# Designing a nanobody against elongation factor 1-beta

A phenylalanine sits in a loop of elongation factor 1-beta from Methanococcus aeolicus, with leucines and an alanine close by in the sequence. What does a nanobody need in order to recognise a protein that mixes such greasy residues with so many charged ones?

Our target: MGIVMVKLKVMPVSPEVNKDELSAKIKETVESMDIICRNIEVEPLAFGLYAVFPLIEMEEKEGGTEPVEEALANLDDVESVESVEVSLV

Our starting nanobody, 121 residues long: DVQLVESGGGLVQPGGSLRLSCAASGFIISKFPSGWFRQAPGKEREFIGAIGPSNGRAYYEVSEKGRFTISRDNSKNTLYLQMNSLRPEDTAVYYCAALNFTGSYLDELYWGQGTLVTVSS

The two are predicted to dock like this:
């Protein structure tokens, strides 16, 4: 049973979503699932949008990152979630 | 290859309406944030508004609120800009753009070639 590092890309529903509040909510949600959130990066994109990139550490398990992605996608202020990097530790 | 082609520009009288189209090929436009910009003669390119990928929620630059509507027809892979109550100051080349993901968290912005809208009596 290995440990994986996963970088996610979280897009807000609009530029008006406060990036600090969204980042805090992401961290809270990830940690409530017993997943370590190593850091969170916020990067500006086009159209005034930004993306949030939490780096999480979790046990390699069946279902992979789908449960955490679904939990984040269910947040009111989140438009989309995807995995952009996965690596073994 | 990724391509965006705008159409529907032309000459229109003040107070008139016009709908611009942006046909996408080489990618599925509904999977990416996409939107409209314009550039009037002698001015910088100006953001109008954009539409998000999942629920299709549109958002607009404050100064254009209420006159312009962005929509998307997924079956035609096409983005639209409906412009109402046009004024001479809306005269510009209108560009569509998409933020296309290539599997990384740093994305590129793709542009169409533009369509000219002239609002004049």

Every structure and binding effect here is computed, and none is an experimental finding. Numbering runs sequentially along each chain, without an antibody scheme. Our phenylalanine is target F47, and the binder happens to have an F47 too. Replacements are always in the binder, within its recognition loops CDR1, CDR2 and CDR3. We compare each mutant with the parent sequence, meaning the best design so far.

Mutant 1. Does Y59→F with L109→F sacrifice binding strength? Prediction: Yes, strength is sacrificed, and the starting design remains the parent sequence. CDR2 loses a hydroxyl at position 59, while CDR3 gains an aromatic ring at 109. Neither design can be placed reliably on the target, so we have no contacts with which to explain the loss.

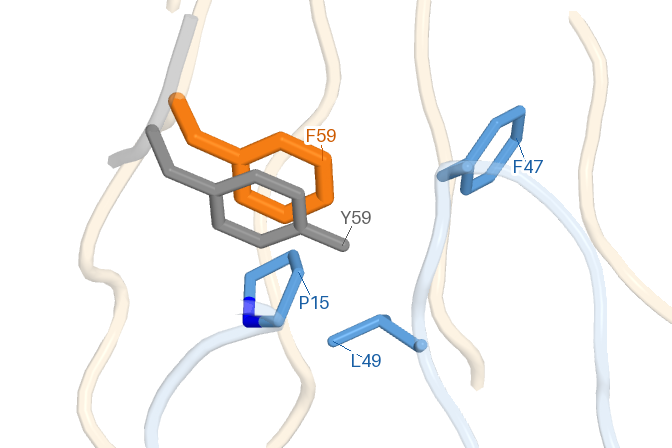
Y59→F near target P15, F47 and L49, with the old side chain gray, the new one orange and target residues blue. Throughout, dashed lines are the polar contacts of just the one model drawn; the text goes by what most predictions agree on, which may be fewer bonds.

Mutant 2. Is the interaction with the target likely to be reinforced by P53→T and A98→W? Prediction: No, it is likely left as is, and we keep the parent sequence. Threonine lifts proline's backbone constraint in CDR2, and tryptophan adds considerable bulk to CDR3, yet the binder's position remains uncertain.

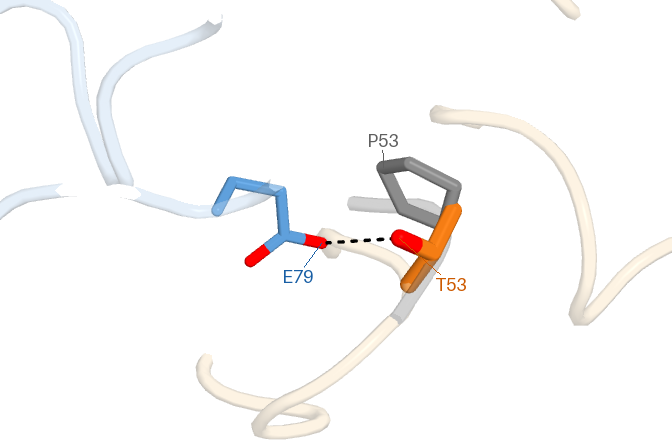
P53→T, shown with target E79.

Mutant 3. What's the verdict on P33→F with G35→M? Prediction: Neutral, with binding about unchanged. Both replacements put larger hydrophobic side chains into CDR1. Such groups generally help when they find a matching surface, but no dependable binding arrangement emerges, and neither is retained.

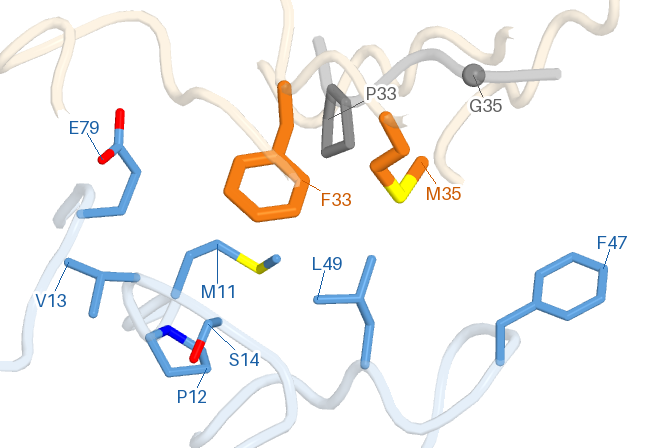
P33→F and G35→M, with target residues including V13, F47, L49 and E79.

Mutant 4. May I ask whether N55→E with Y59→I reduces the binder's hold on the target? Prediction: Yes, the hold is reduced, so the parent sequence stands. CDR2 acquires a negative charge and loses an aromatic ring. Extra charge might be unwelcome on this acidic target, but without a trustworthy complex that is only a guess.

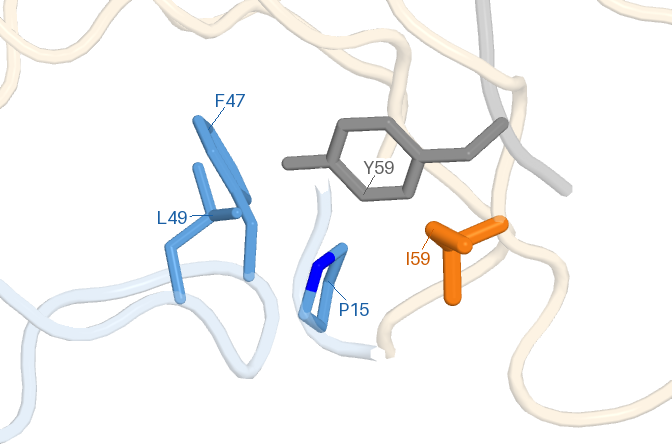
Y59→I beside target P15, F47 and L49.

Mutant 5. Does Y59→L with Y105→M disrupt the binder's association with the target? Prediction: Yes, association is disrupted, and both are dropped. Tyrosines in CDR2 and CDR3 give way to nonaromatic side chains, with the docking still unresolved. Notice that every mutant lacking Y59 so far fares worse, although each also carries another replacement.

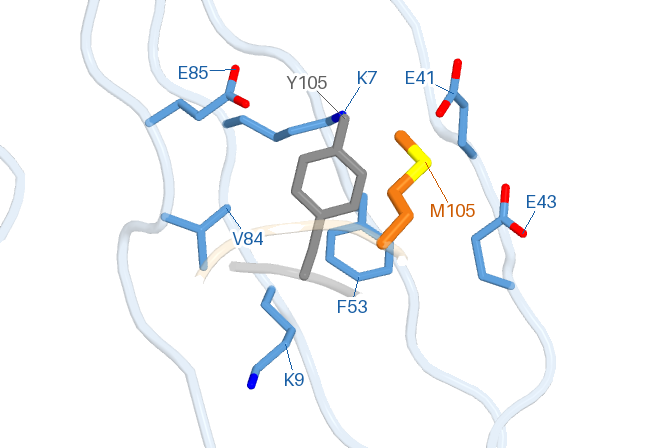
Y105→M, with target residues including K7, K9, F53 and V84.

Mutant 6. Is the mutant with S34→W and R57→I predicted to be the better binder? Prediction: No, it is comparable, and the parent sequence stays. A large ring enters CDR1 and a positive charge leaves CDR2. The loops become greasier without settling convincingly on any site.

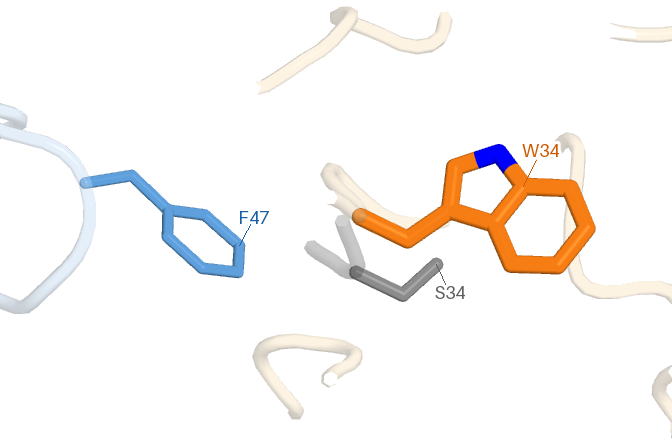
S34→W, shown with target F47.

Mutant 7. Does P33→L with G52→F sacrifice binding strength? Prediction: No, strength improves slightly, and this becomes the parent sequence. We now have a credible complex to read. In CDR1, L33 rests against target F47 and L49. In CDR2, where glycine offers no side chain, F52 reaches target V13, L49 and E79. Together they plausibly shield a hydrophobic patch from water, though we cannot divide the credit between them.

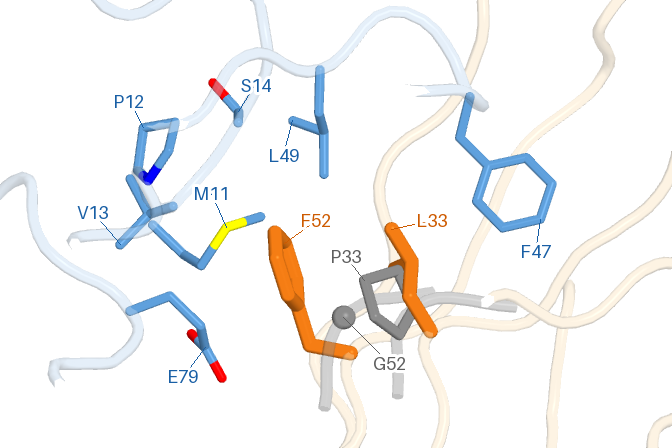
G52→F and P33→L, with target residues including V13, F47, L49 and E79.

Mutant 8. Is the interaction likely to be reinforced by S104→E and L106→A, both in CDR3? Prediction: No, it is likely left as is, and neither is kept. S104 touches target V84, whereas E104 meets target F53 and forms a salt bridge with target K7. It also approaches target E85, whose like charge may offset that attraction. Position 106 has no lasting contact either way. Elsewhere, binder N55, Y59 and V62 gain contacts, while L109 leaves target A46.

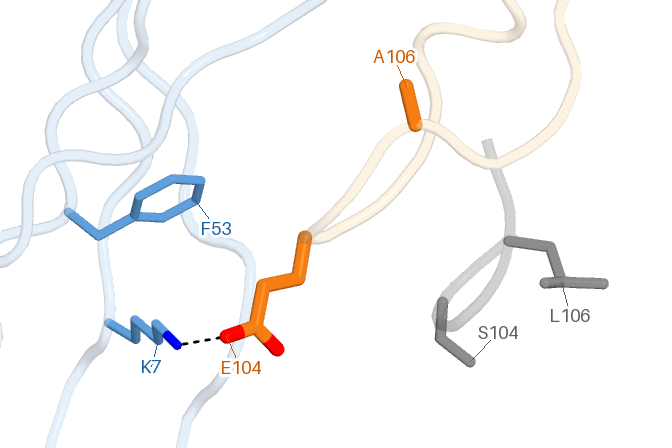
S104→E and L106→A with target K7 and F53, the old binder overlaid on the new pose.

Mutant 9. What's the verdict on F52→H with S54→V? Prediction: Unfavourable, with weaker binding. In the parent sequence, which we keep, F52 lies against target V13, L49 and E79, and S54 hydrogen-bonds to that same glutamate. Histidine is more polar than phenylalanine, and valine has no hydroxyl to offer. Either might unsettle CDR2, but the mutant's placement is too uncertain to tell us.

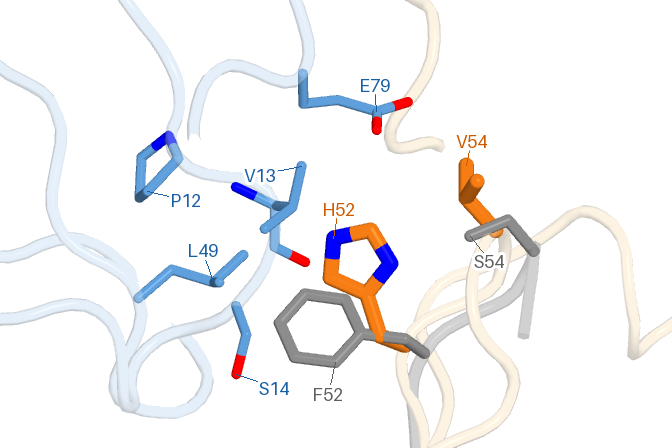
F52→H and S54→V near target V13, L49 and E79, the old binder overlaid on the new pose.

Mutant 10. If you'll allow the question, does F52→H with S104→L loosen the binder's hold? Prediction: No, the hold is about the same, and the parent sequence stands. H52 gives up target L49 but stays against E79 and hydrogen-bonds to the V13 backbone. At 104, contact with target V84 gives way to a graze of K7 and E85. Binder F101 and Y105 gain hydrogen bonds to target K9 and K7, respectively. Histidine can evidently be accommodated, which casts suspicion on S54→V in mutant 9, unless L104 compensates here.

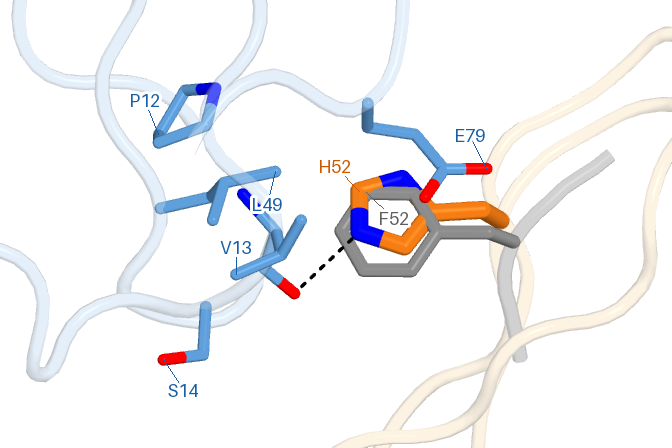
F52→H among target P12, V13, S14, L49 and E79.

Mutant 11. Does N55→R with R57→T disrupt association with the target? Prediction: No, association is essentially unaffected, and we retain the parent sequence. There, N55 hydrogen-bonds to target E79 and R57 brushes target V13. The mutant effectively moves an arginine along CDR2, and its docking becomes uncertain, so contacts cannot explain the even result.

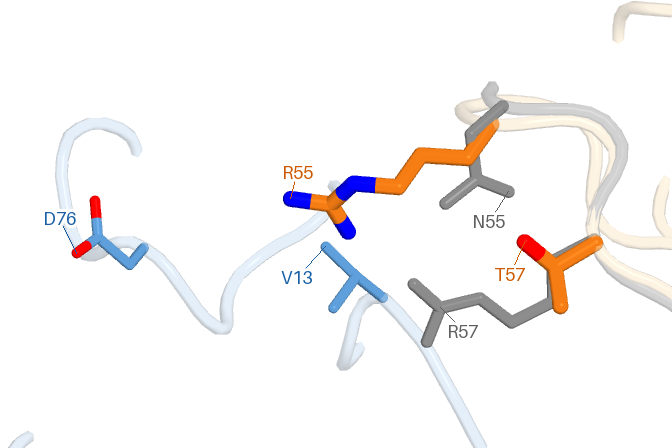
N55→R and R57→T with target V13 and D76, the old binder overlaid on the new pose.

Mutant 12. Is the mutant with S54→K and Y59→W predicted to be the better binder? Prediction: No, it is comparable and is not carried forward. Like tyrosine, W59 lies against target P15 and L49 and hydrogen-bonds to the backbone of target F47, against which it now also packs. Both side chains combine a ring with a hydrogen-bond donor, which may explain the tolerance. K54 touches target E79, but loses serine's hydrogen bond and forms no salt bridge.

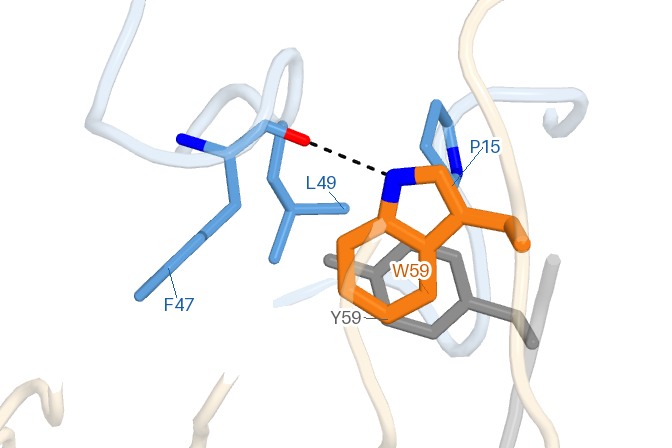
Y59→W beside target P15, F47 and L49.

Mutant 13. Does S34→Y with Y59→I sacrifice binding strength? Prediction: Yes, strength is sacrificed, and the parent sequence stays. S34 only skims target F47, whereas Y59 supplies the packing and backbone hydrogen bond we have just discussed. The mutant has no reliable placement. Isoleucine's side chain cannot make that bond, nor can phenylalanine's or leucine's, so a missing donor fits all the losses involving position 59. It remains an inference, since Y59 is never replaced alone.

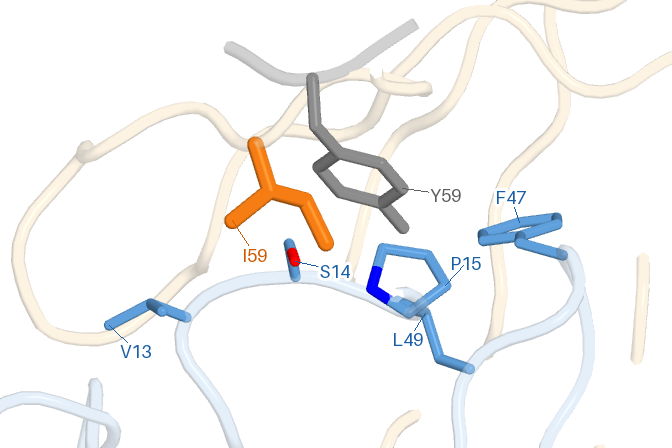
Y59→I among target V13, S14, P15, F47 and L49.

Mutant 14. Is the interaction likely to be reinforced by L99→A and S104→P? Prediction: Yes, it is likely reinforced slightly, and both enter the parent sequence. A99 preserves contact with target F47 using less bulk. P104 keeps serine's contact with target V84 and adds target F53, perhaps also stiffening CDR3. Elsewhere, binder K65 gains a salt bridge with target E16 and binder F47 meets target G48, while L109 leaves target A46. The benefit may therefore involve a wider adjustment.

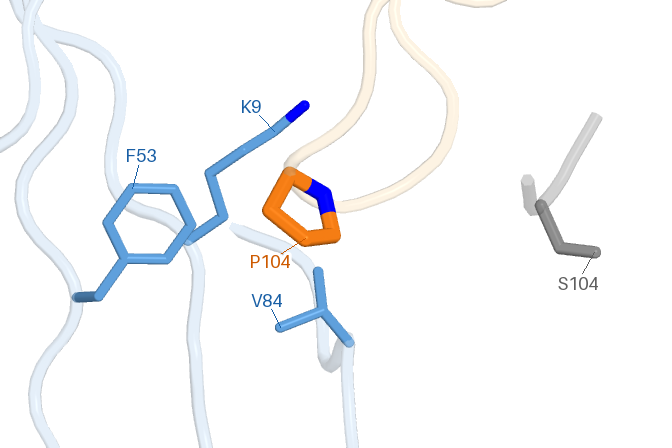
S104→P with target K9, F53 and V84, the old binder overlaid on the new pose.

Mutant 15. What's the verdict on F101→I with T102→S? Prediction: Favourable, as binding improves, and this becomes the parent sequence. F101 leans on target L45 and A46. I101 keeps the L45 contact and forms a backbone hydrogen bond to target K9, while binder L106 takes up target A46. S102 lightly touches target K9 and E82, where threonine has no steady partner. Smaller side chains may let CDR3 fit more closely against the target's strands, although binder F47 loses target G48.

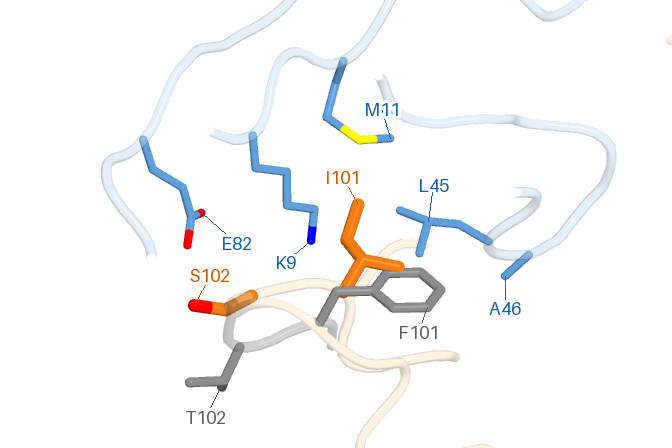
F101→I and T102→S with target K9, M11, L45, A46 and E82.

Mutant 16. May I ask whether S34→A with N55→S reduces the binder's hold? Prediction: No, the hold becomes firmer, and both join the parent sequence. Position 34 still just grazes target F47, and position 55 still hydrogen-bonds to target E79, so the contacts do not explain the gain. Alanine might sit better within the binder, or serine might make the bond with better geometry, but this pair cannot separate those ideas.

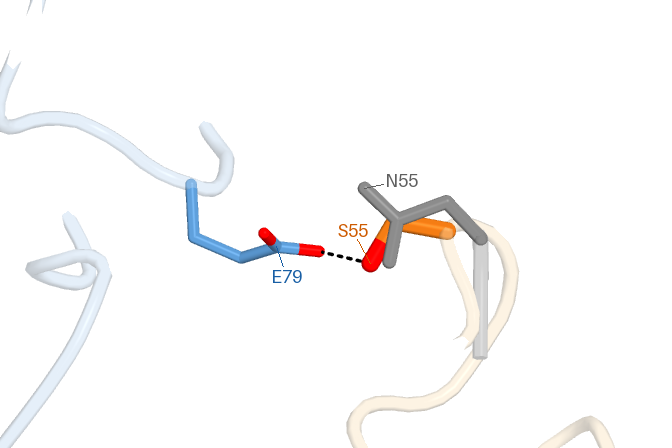
N55→S, shown with target E79.

Mutant 17. Does P104→E with L109→T disrupt association with the target? Prediction: No, association is about unaffected, and the parent sequence is retained. E104 keeps proline's contact with target V84 and adds a salt bridge to target K7, again close to the like charge of target E85. Threonine gives up leucine's contact with target F47, and binder L33 loses target A46. Gains and losses plausibly cancel.

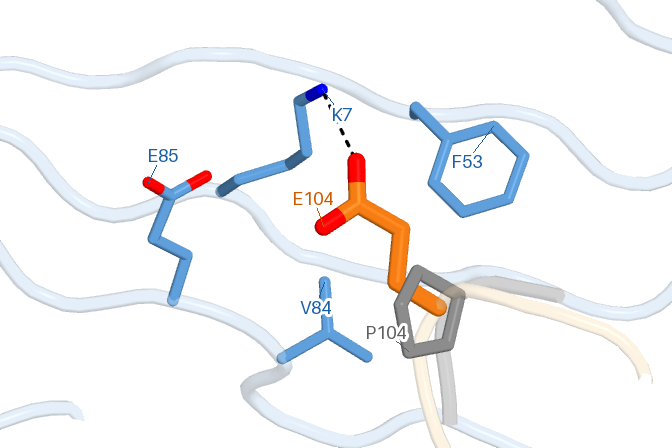
P104→E among target K7, F53, V84 and E85.

Mutant 18. Is the mutant with N100→D and L106→A predicted to be the better binder? Prediction: No, it is worse, and neither replacement is kept. Position 100 has no persistent target contact in either form, while 106 shifts from target A46 to L45. Look further afield: binder G103 loses its backbone hydrogen bond to target E82, P104 leaves target V84, and L33 leaves target L49. CDR3 may have lost support for its shape. L106→A also appears in the neutral mutant 8, but L106 has no steady target contact at that stage, so we cannot simply blame aspartate.

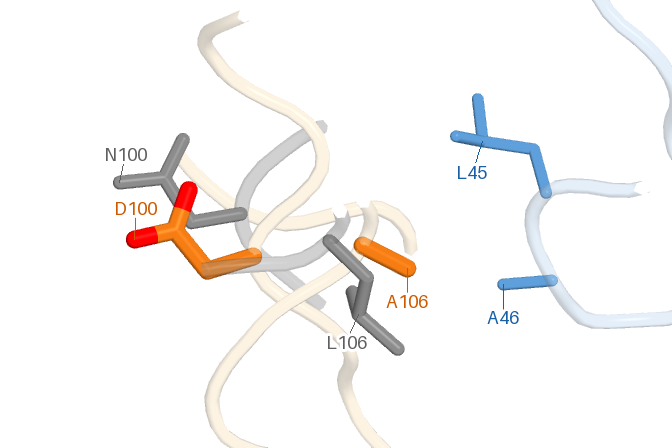
L106→A and N100→D with target L45 and A46.

The best design overall is mutant 16, predicted to bind far better than the start and modelled with a confident interface. It carries P33→L, S34→A, G52→F, N55→S, L99→A, F101→I, T102→S and S104→P.

Its sequence: DVQLVESGGGLVQPGGSLRLSCAASGFIISKFLAGWFRQAPGKEREFIGAIFPSSGRAYYEVSEKGRFTISRDNSKNTLYLQMNSLRPEDTAVYYCAAANISGPYLDELYWGQGTLVTVSS

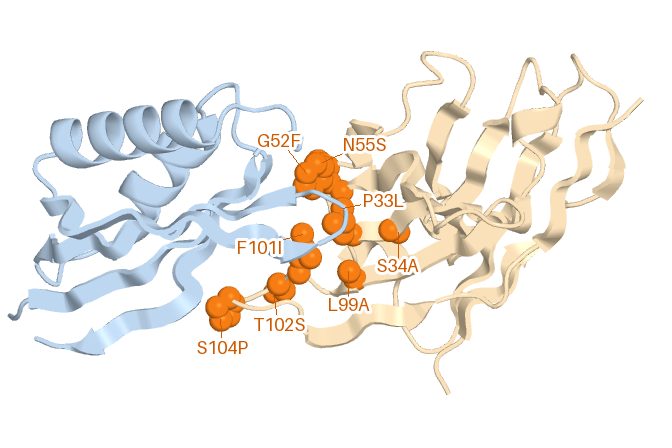
The whole final complex, with the target pale blue, the binder pale orange and side chains that differ from the start as orange spheres.

So what does this target want? The predictions favour a hydrophobic enclosure for target F47, built from binder L33, framework F37 and F47, and CDR3 A97, A99 and L109. Alanine suffices at 99. Beside this enclosure, they favour a ring at binder 52 against target V13 and L49, and an aromatic hydrogen-bond donor at 59, tyrosine or possibly tryptophan, that covers target P15 and reaches the backbone of target F47.

For target E79, the favoured design offers a small hydrogen-bond donor, S55, and a salt bridge from R57. Along the strands, it uses the backbone of binder I101 to bond with target K9, and that of G103 to bond with target K9 and E82. The nonpolar side chains of binder I101, P104 and L106 cover target L45, V84 and A46, respectively.

The predictions discourage purely hydrophobic replacements for binder Y59, as well as F52→H paired with S54→V and N100→D paired with L106→A. They show no net reward for mutants with glutamate at 104, where target K7 comes with an acidic neighbour. Because the replacements come in pairs, each preference at a single position is an inference from the modelled contacts and outcomes.